The target is methionyl-tRNA formyltransferase from *Pseudomonas aeruginosa*, possibly just one domain of it. The sequence used is:
Target: MVEAIAGLVAGTLHGEVQDDALATYAHKLNKDEARLDWSRPAVELERQVRAFTPWPVCHTSLADAPLKVLGASLGQGSGAPGTILEASRDGLLVACGEGALRLTRLQVPGGKPLAFADLYNSRREQFATGQVLGQ

The binder is a 92-residue minibinder, and the first working design is:
Starting design: HVDDKEYMQMNIRFRAAYDILQALKGTKYFKEVEKLYDEASVLNLEIWIIYEYLLKNPDDKKKFKKYKKYIKEMKKILEKMAEIYLEYEKNQ

Backbone model:
């Protein structure tokens, strides 16, 4: 598996062999792997959001509803992991195990991906300071 | 027109490159592969933006050429990341 990953990434397999390897890799990905673990450092979560966008897309939850995370940047702040520290047009600032992550593009159930500024304008009460993601 | 298969496969390859980055954490190879990952992630975002634009504007030859150039650059970075991983594996 580990040696096959290098060939997959490098694209050194040919034709149907490469197509099949990519499809197999994609089918084996665990959707739990895309769940953001807020106890991790913000730097690591920011890397993960970049890697998983636009596929397969990181996700978390708020008030028992799923929430897809398509864009984020490093922010400043601290608090219990997953706690919303600030909600504004600039993003949804969330405490991590170390530092904070500013969520900038999200998708709520039944919606399309939106910049957080747009969600903030229409759903501000749903993203209140002190709420905890990932519960 | 953009090739959906090429783009989708590039996404999967970049996602798999993240696995290489994670596997090399704590090793002497991490700083170098992290730098390559950061470069690839910038290209990934730029490629995504151009790809989405080309879906709506399929006849824009300038943007298509830029897309193909960025895909080529991404492939080079991914090859370097894979080479570092193979070097790590050889020395275990």
């Amino acid at each position: 598996m580990v040696e096959a990953i290098a060939g997959l990434v490098a694209g050194t397999l040919h034709g149907e062999v490469q197509d099949d390897a990519l499809a197999t890799y994609a089918h084996k990905l665990n959707k739990d792997e895309a769940r953001l673990d807020w106890s991790r450092p913000a730097v690591e979560l920011e890397r993960q959001v970049r890697a998983f966008t636009p596929w397969p897309v990181c996700h978390t939850s708020l008030a028992d509803a799923p929430l897809k995370v398509l864009g984020a940047s490093l922010g400043q702040g601290s608090g219990a992991p997953g706690t919303i520290l600030e909600a504004s047009r600039d993003g949804l600032l969330v405490a991590c195990g170390e530092g904070a992550l500013r969520l900038t593009r999200l998708q709520v159930p039944g919606g399309k991906p939106l910049a957080f500024a747009d969600l903030y304008n229409s759903r501000r009460e749903q993203f209140a300071t002190g709420q905890v993601l990932g519960q | 027109h953009v090739d959906d298969k090429e783009y989708m496969q590039m996404n999967i390859r970049f996602r798999a490159a993240y696995d290489i980055l994670q596997a090399l954490k704590g090793t002497k190879y991490f700083k170098e592969v992290e730098k390559l990952y950061d470069e690839a992630s910038v290209l990934n975002l730029e490629i995504w933006i151009i790809y989405e634009y080309l879906l709506k504007n399929p006849d824009d030859k300038k943007k298509f050429k830029k897309y193909k150039k960025y895909i080529k650059e991404m492939k080079k970075i991914l090859e370097k990341m894979a080479e570092i991983y193979l070097e790590y594996e050889k020395n275990q």

Structures and outcomes here are computed: a structure prediction model's interface score, not a laboratory assay, decides how each design is called.

The binder sits on the target with three helices. Helix 1 carries most of the contacts. Its I12 packs on the target's L22, Y25 and W55, while R15 forms a salt bridge with E33, hydrogen-bonds to Y25 and packs on L29, F52, W55 and P56. Y18 lies over R47, Q48, A51 and F52. Near the start of the helix, K5 pairs with the target's D19, and R13 hydrogen-bonds to the backbone of V9 and A10. Helix 2 faces the target's R47 and R50 with E34, Y37, D38 and S41, then reaches T53 and P54 with N44 and W48. Helix 3 lays L78, E79, A82, Y85 and L86 along a mostly small, greasy strip from V2 to A10.

Each design below edits the working design, which changes only when an edited version is predicted to do better.

## Design 1: A16L + N44H

A16L + N44H, compared with the working design, is predicted to reduce affinity for the target by a large margin, so neither edit is kept. In the working design, A16 on helix 1 packs on the target's Y25, and N44 on helix 2 hydrogen-bonds to the backbone of T53. With both edits the model settles on no reliable placement, so there are no new contacts to read. The larger leucine and histidine may be hard to fit where small residues sat, but the pair doesn't show which one matters.

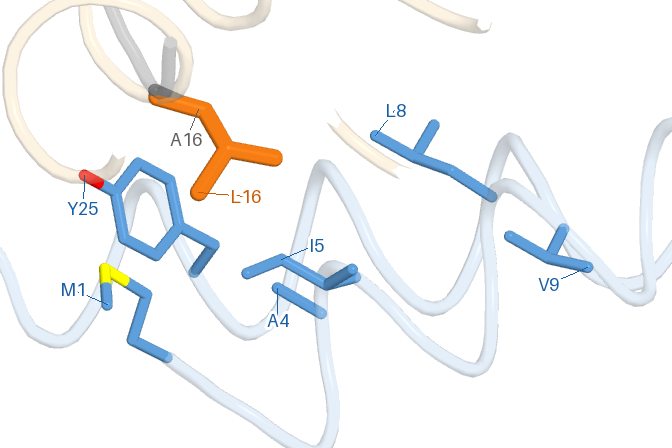
A16L in close-up, with the old side chain in gray, the new one in orange and the target's residues, including V9 and Y25, in blue. These views use one predicted model apiece and draw its polar contacts as dashes; only those that persist from model to model count as bonds in the text.

## Design 2: I12N + W48F

It is through I12N + W48F that the binder is modified, and its predicted affinity for the target falls sharply; the working design stands. I12, on helix 1, packs on the target's L22, Y25 and W55. W48, on helix 2, packs on T53 and P54. The edited complex has no trustworthy pose. Asparagine is polar and would be a poor match for the greasy and aromatic group around I12, which is a likely contributor. Phenylalanine is still aromatic but smaller than tryptophan, and its share of the loss can't be separated.

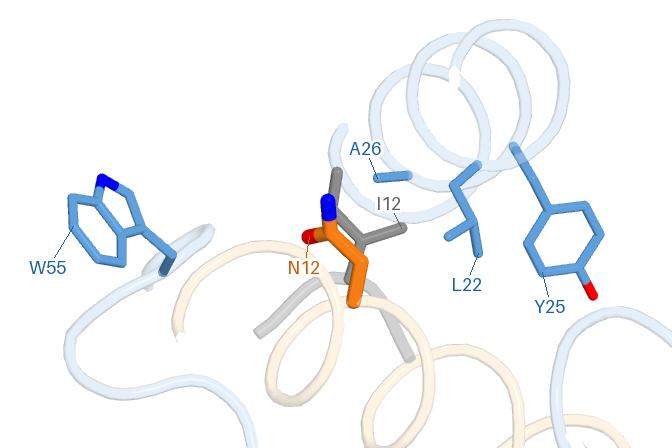
I12N in close-up, with the target's L22, Y25, A26 and W55.

## Design 3: K5H + Y18E

Relative to the working design, K5H + Y18E is predicted to weaken the association with the target greatly, and both edits are dropped. K5, early in helix 1, forms a salt bridge with the target's D19. Y18, further along, packs on R47, Q48, A51 and F52. The model finds no dependable arrangement for the edited pair. Histidine is mostly uncharged near neutral pH, so it is a weaker partner for D19, and glutamate gives up the tyrosine's ring. Either change could plausibly hurt.

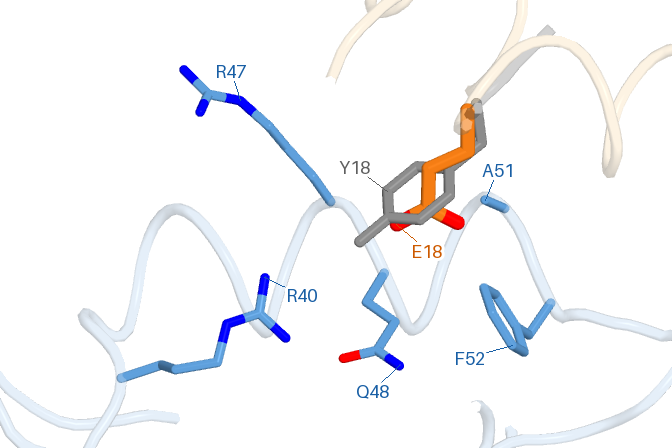
Y18E laid onto the earlier design's pose, near the target's R40, R47, Q48, A51 and F52.

## Design 4: N11F + Y18N

N11F + Y18N is evaluated for its effect on binding to the target, and the predicted call is strongly unfavorable. The working design is unchanged. N11, on helix 1, packs on the target's P54, while Y18 covers R47, Q48, A51 and F52. Once again the prediction offers no firm pose. Asparagine at 18 is too small to replace the broad aromatic surface of tyrosine, which may explain part of the loss. What the bulky phenylalanine does at 11 remains open.

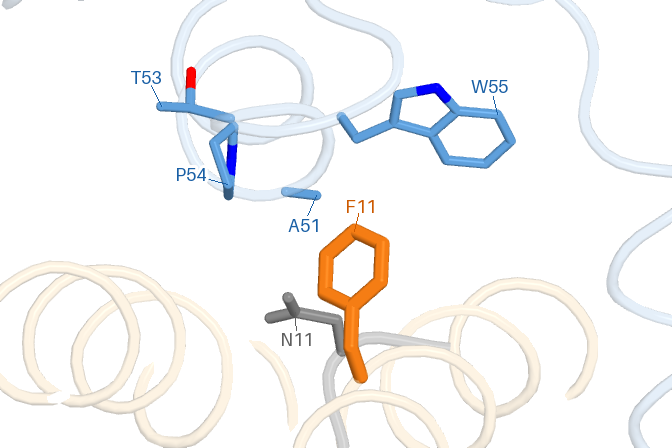
N11F in close-up, with the target's A51, T53, P54 and W55.

## Design 5: A16L + Y18N

The A16L + Y18N pair is predicted to compromise affinity for the target. The drop is clear, though not among the largest kind, and the working design stays. This time the contacts can be read. L16 keeps the packing on Y25 and adds I5, L8 and V9. N18 retains only A51 of the four residues that Y18 packs on. Elsewhere, R13 loses its hydrogen bonds to the backbone of V9 and A10, and R15 loses its hydrogen bond to Y25. The extra greasy contact at 16 apparently doesn't make up for these losses.

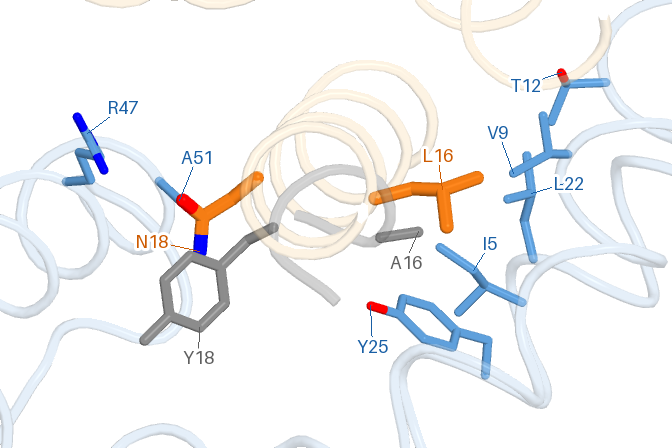
A16L and Y18N in close-up, with the target's I5, V9, Y25, R47 and A51 among the residues drawn.

## Design 6: A16E + Y85S

A16E + Y85S, compared with the working design, is predicted to reduce affinity for the target severely, and neither edit goes forward. A16 packs on the target's Y25 from helix 1. Y85, on helix 3, packs on V2 and I5. No confident complex emerges after the edits. A charged glutamate is an awkward neighbor for the greasy residues near position 16, and serine is far smaller than tyrosine, so both edits are plausible causes.

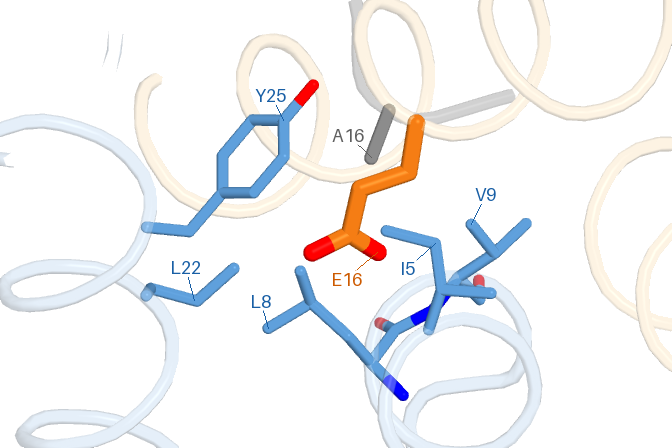
A16E laid onto the earlier design's pose, near the target's I5, L8, V9, L22 and Y25.

## Design 7: W48M + L78I

It is through W48M + L78I that the binder is modified, and its predicted affinity for the target falls by a wide margin. The working design remains in place. W48 packs on the target's T53 and P54 from helix 2, but M48 holds no lasting contact. On helix 3, L78 packs on V9, and I78 only grazes it. R13's backbone hydrogen bonds and R15's hydrogen bond to Y25 also disappear, despite new packing by M8 on W55. Losing tryptophan's large aromatic surface is a reasonable partial explanation.

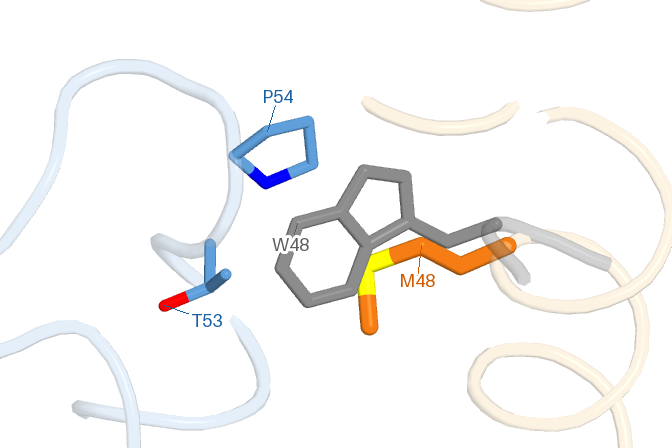
W48M in close-up, with the target's T53 and P54.

## Design 8: I20M + S41N

Relative to the working design, I20M + S41N is predicted to weaken the association with the target greatly, so the edits are set aside. I20, on helix 1, packs on the target's V9, and S41, on helix 2, hydrogen-bonds to R50 and packs against it. The edited version has no pose worth reading. Both substitutions are fairly mild in character, and the contacts don't explain why the predicted loss is so large.

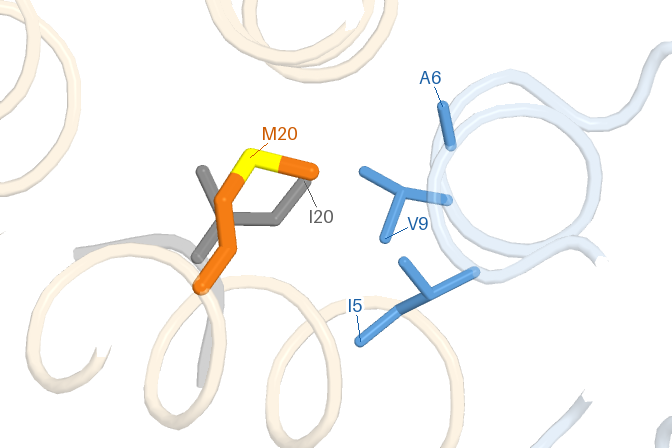
I20M in close-up, with the target's I5, A6 and V9.

## Design 9: I12E + E89D

I12E + E89D is evaluated for its effect on binding to the target, and the predicted call is heavily unfavorable. Nothing is carried forward. I12 packs on the target's L22, Y25 and W55. E89, near the end of helix 3, packs on V2 but sits close to E3, which has the same charge. The prediction gives no stable placement. A negative charge at 12 would probably be costly among greasy and aromatic residues. Aspartate at 89 keeps the like charge, so it offers no obvious relief.

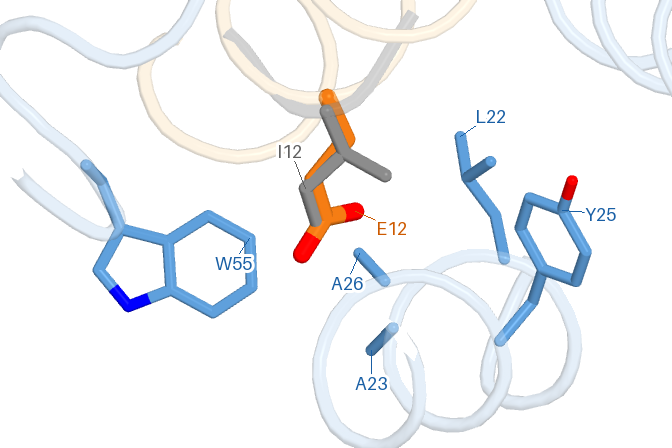
I12E in close-up, with the target's L22, A23, Y25, A26 and W55.

## Design 10: F14E + R15V

The F14E + R15V pair is predicted to compromise affinity for the target badly, and the working design stays. Both residues are on helix 1. E14 still packs on the target's A51, as F14 does. V15 keeps L29 and F52 but loses the salt bridge with E33, the hydrogen bond to Y25 and the packing on W55 and P56. Q22 and Y18 gain hydrogen bonds to E44, Y18's being to its backbone, while R13 loses those to V9 and A10. The likeliest reason for the drop is that valine, short and uncharged, can't do arginine's several jobs.

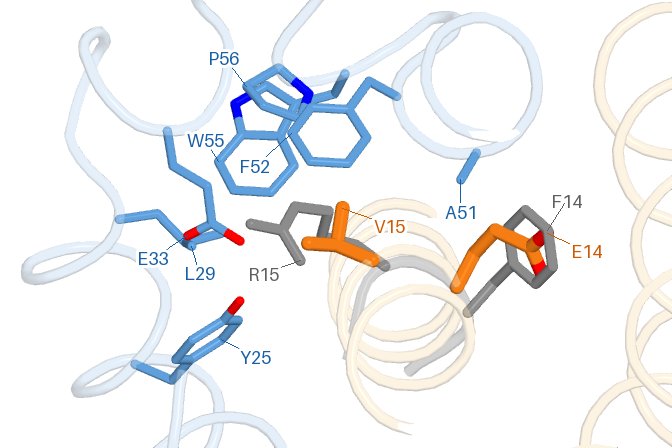
F14E and R15V in close-up, with the target's Y25, E33, A51, F52 and W55 among the residues drawn.

## Design 11: A17I + E79F

A17I + E79F, compared with the working design, is predicted to enhance affinity for the target, a clear gain. Both edits are kept, and this becomes the working design. A17, on helix 1, packs on the target's V9, yet I17 makes only light contact there. On helix 3, E79 packs on A10, and F79 extends that to L13 and H14. K5 loses its salt bridge with D19, and R13 loses its backbone hydrogen bonds. The broader greasy surface of phenylalanine may help offset this, but the edits arrive together and neither can claim the gain.

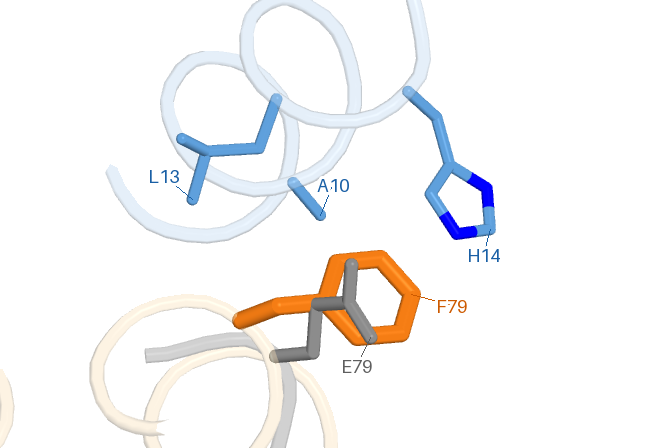
E79F in close-up, with the target's A10, L13 and H14.

## Design 12: Y18L + D19I

It is through Y18L + D19I that the binder is modified, and its predicted affinity for the target falls steeply. The edits are not kept. In the working design, Y18 also hydrogen-bonds to the target's R40 besides packing on R47, Q48, A51 and F52. L18 is left with A51 alone. I19 packs on I5, just as the binder's D19 does. R15 loses its salt bridge with E33, and I12 loses W55. Leucine has neither tyrosine's ring nor its hydroxyl, which fits the shrunken contact at 18.

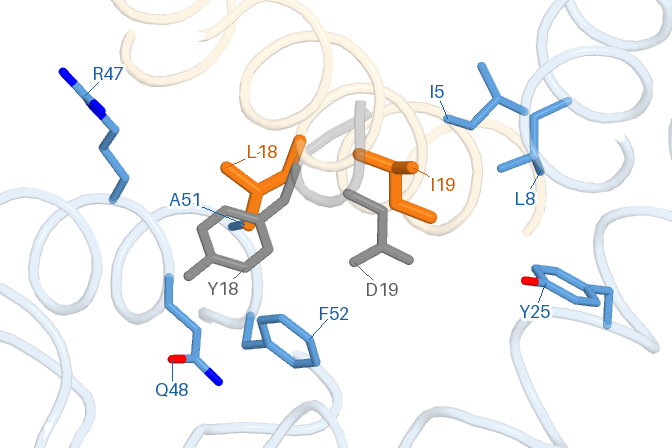
Y18L and D19I in close-up, with the target's I5, R47, Q48, A51 and F52 among the residues drawn.

## Design 13: R15Y + E89G

Relative to the working design, R15Y + E89G is predicted to weaken the association with the target greatly, and the working design holds its place. Y15 still packs on the target's L29 and F52, but W55, P56 and the salt bridge with E33 are gone. G89 makes no steady contact where E89 had packed on E3. K5 regains its salt bridge with D19, which evidently isn't enough. Tyrosine brings a ring but no positive charge to answer E33, a probable weakness of this edit.

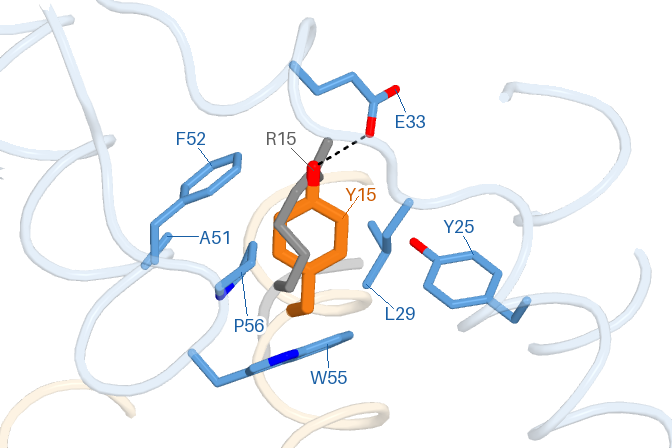
R15Y in close-up, with the target's L29, E33, F52, W55 and P56 among the residues drawn.

## Design 14: Y18N + D38N

Y18N + D38N is evaluated for its effect on binding to the target, and the predicted call is very unfavorable, so both edits are discarded. Y18 packs on the target's R47, Q48, A51 and F52 and hydrogen-bonds to R40. D38, on helix 2, forms a salt bridge with R50. The model has no confidence in any pose for the edited complex. Asparagine is small at 18 and uncharged at 38, so the pair probably costs both aromatic cover and a charge pairing.

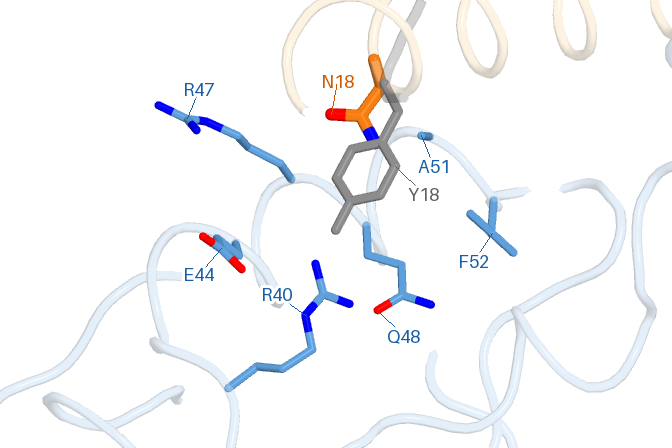
Y18N in close-up, with the target's R40, R47, Q48, A51 and F52 among the residues drawn.

## Design 15: I17V + Y37A

The I17V + Y37A pair is predicted to compromise affinity for the target by a large margin. The working design keeps I17 and Y37. I17 touches the target's V9 only lightly. Y37, on helix 2, packs on R47, R50 and A51 and hydrogen-bonds to the backbone of R47 and A51. No reliable pose follows the edits. Valine is a small step from isoleucine, whereas alanine removes the whole ring at 37, so the latter looks the more likely source of trouble, though the pair doesn't prove it.

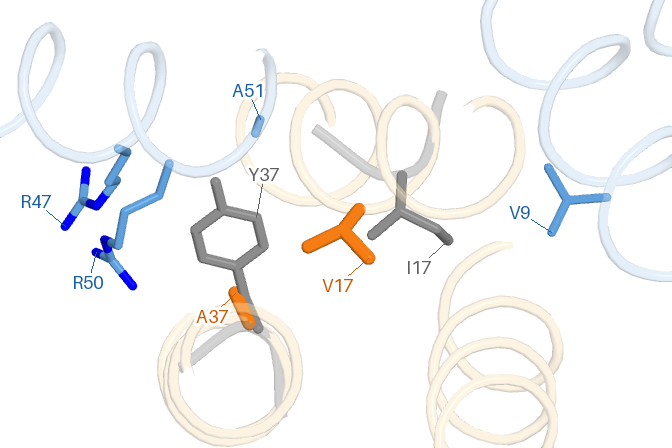
Y37A and I17V laid onto the earlier design's pose, near the target's V9, R47, R50 and A51.

## Design 16: R15K + Y85L

R15K + Y85L, compared with the working design, is predicted to reduce affinity for the target greatly, and it is not adopted. K15 preserves the salt bridge with the target's E33 and the packing on F52 and W55, but loses L29 and P56. On helix 3, Y85 packs on V2, E3 and A6, while L85 packs only on I5. Positive charge at 15 therefore doesn't rescue this pair. The narrower contact at both positions is a plausible reason.

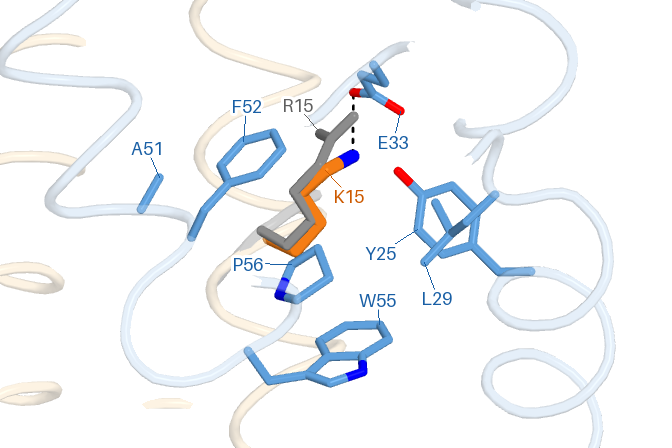
R15K in close-up, with the target's L29, E33, F52, W55 and P56 among the residues drawn.

## Design 17: D38Q + W48L

It is through D38Q + W48L that the binder is modified, and its predicted affinity for the target falls heavily. The working design is retained. Q38 has no lasting contact in place of D38's salt bridge with the target's R50, and L48 has none in place of W48's packing on T53 and P54. Y37 also loses its packing on A51 and its hydrogen bond to that residue's backbone. Glutamine has no charge to offer R50, and leucine has no aromatic ring, so both ends of helix 2's contact probably suffer.

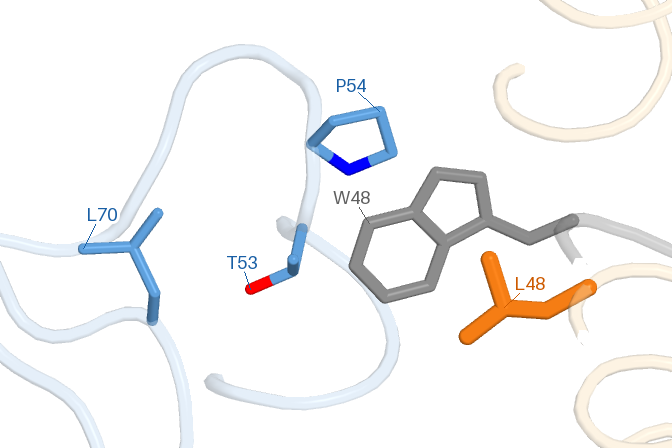
W48L in close-up, with the target's T53, P54 and L70.

## Design 18: R15V + I20Y

Relative to the working design, R15V + I20Y is predicted to weaken the association with the target greatly, and neither edit survives. R15 packs on the target's L29, F52, W55 and P56 and pairs with E33. I20 now packs on A6. The edited complex lacks a confident pose. Valine cannot supply the charge that E33 meets in arginine, a likely part of the loss, while the effect of a bulky tyrosine at 20 stays unresolved.

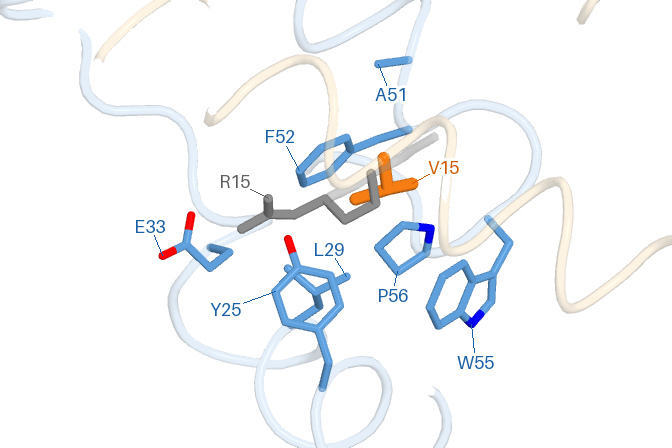
R15V in close-up, with the target's L29, E33, F52, W55 and P56 among the residues drawn.

## Design 19: Y37F + F79E

Y37F + F79E is evaluated for its effect on binding to the target, and the predicted call is favorable, a clear gain. Both edits are kept in a new working design. F37 gives up the hydrogen bonds to the backbone of R47 and A51 but still packs on R47, R50 and A51. E79 returns to packing on A10 alone, without L13 and H14. Meanwhile K5 regains its salt bridge with D19, R15 its hydrogen bond to Y25, and I20 its packing on V9. These recovered contacts may outweigh what is lost, but the edits aren't separated.

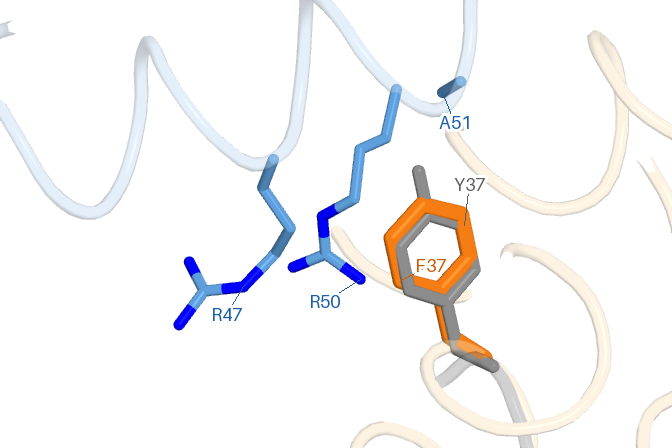
Y37F in close-up, with the target's R47, R50 and A51.

## The best design and what the target wants

The last working design is the best overall, and is predicted to bind far better than the starting one:
Final design: HVDDKEYMQMNIRFRAIYDILQALKGTKYFKEVEKLFDEASVLNLEIWIIYEYLLKNPDDKKKFKKYKKYIKEMKKILEKMAEIYLEYEKNQ

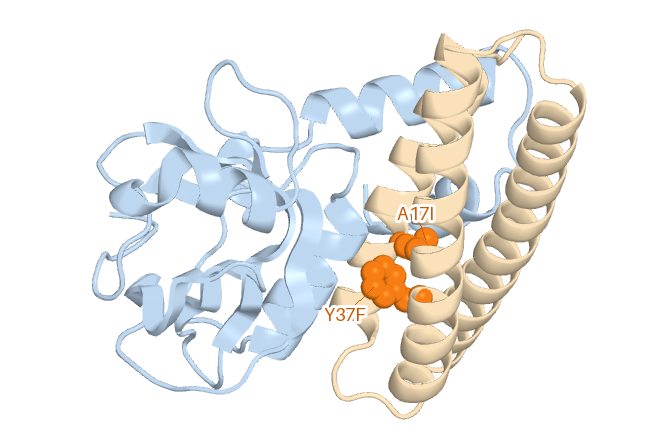
The whole final complex, with the target in pale blue, the binder in pale orange and the side chains that differ from the start as orange spheres.

With position 79 back to glutamate, only A17I and Y37F separate this design from the start. Together they carry the predicted gain; their individual shares are unknown.

The predictions favor a helix 1 that keeps a greasy residue at 12 for the target's L22, Y25 and W55, and arginine at 15. Valine, tyrosine and lysine at 15 all appear in losing pairs, so charge alone or a ring alone doesn't seem sufficient. Tyrosine at 18 also looks valuable, since glutamate, asparagine and leucine all accompany losses. Position 16 is best left small: leucine and glutamate both fare badly in pairs, even where leucine gains contacts.

On helix 2, an aromatic ring at 37 seems to matter more than its hydroxyl, as phenylalanine is tolerated in a winning pair and alanine appears in a losing one. Aspartate at 38 suits the target's R50, and tryptophan at 48 suits T53 and P54; every replacement tried at either position comes with a large predicted loss. On helix 3, position 79 accepts phenylalanine or glutamate depending on its company, while tyrosine at 85 is the safer choice over serine or leucine.

What to avoid, then, is polarity or negative charge at 12, lost charge at 15 or 38, and lost aromatic surface at 18 or 48. Because every edit was tested in a pair, these are leanings rather than proofs.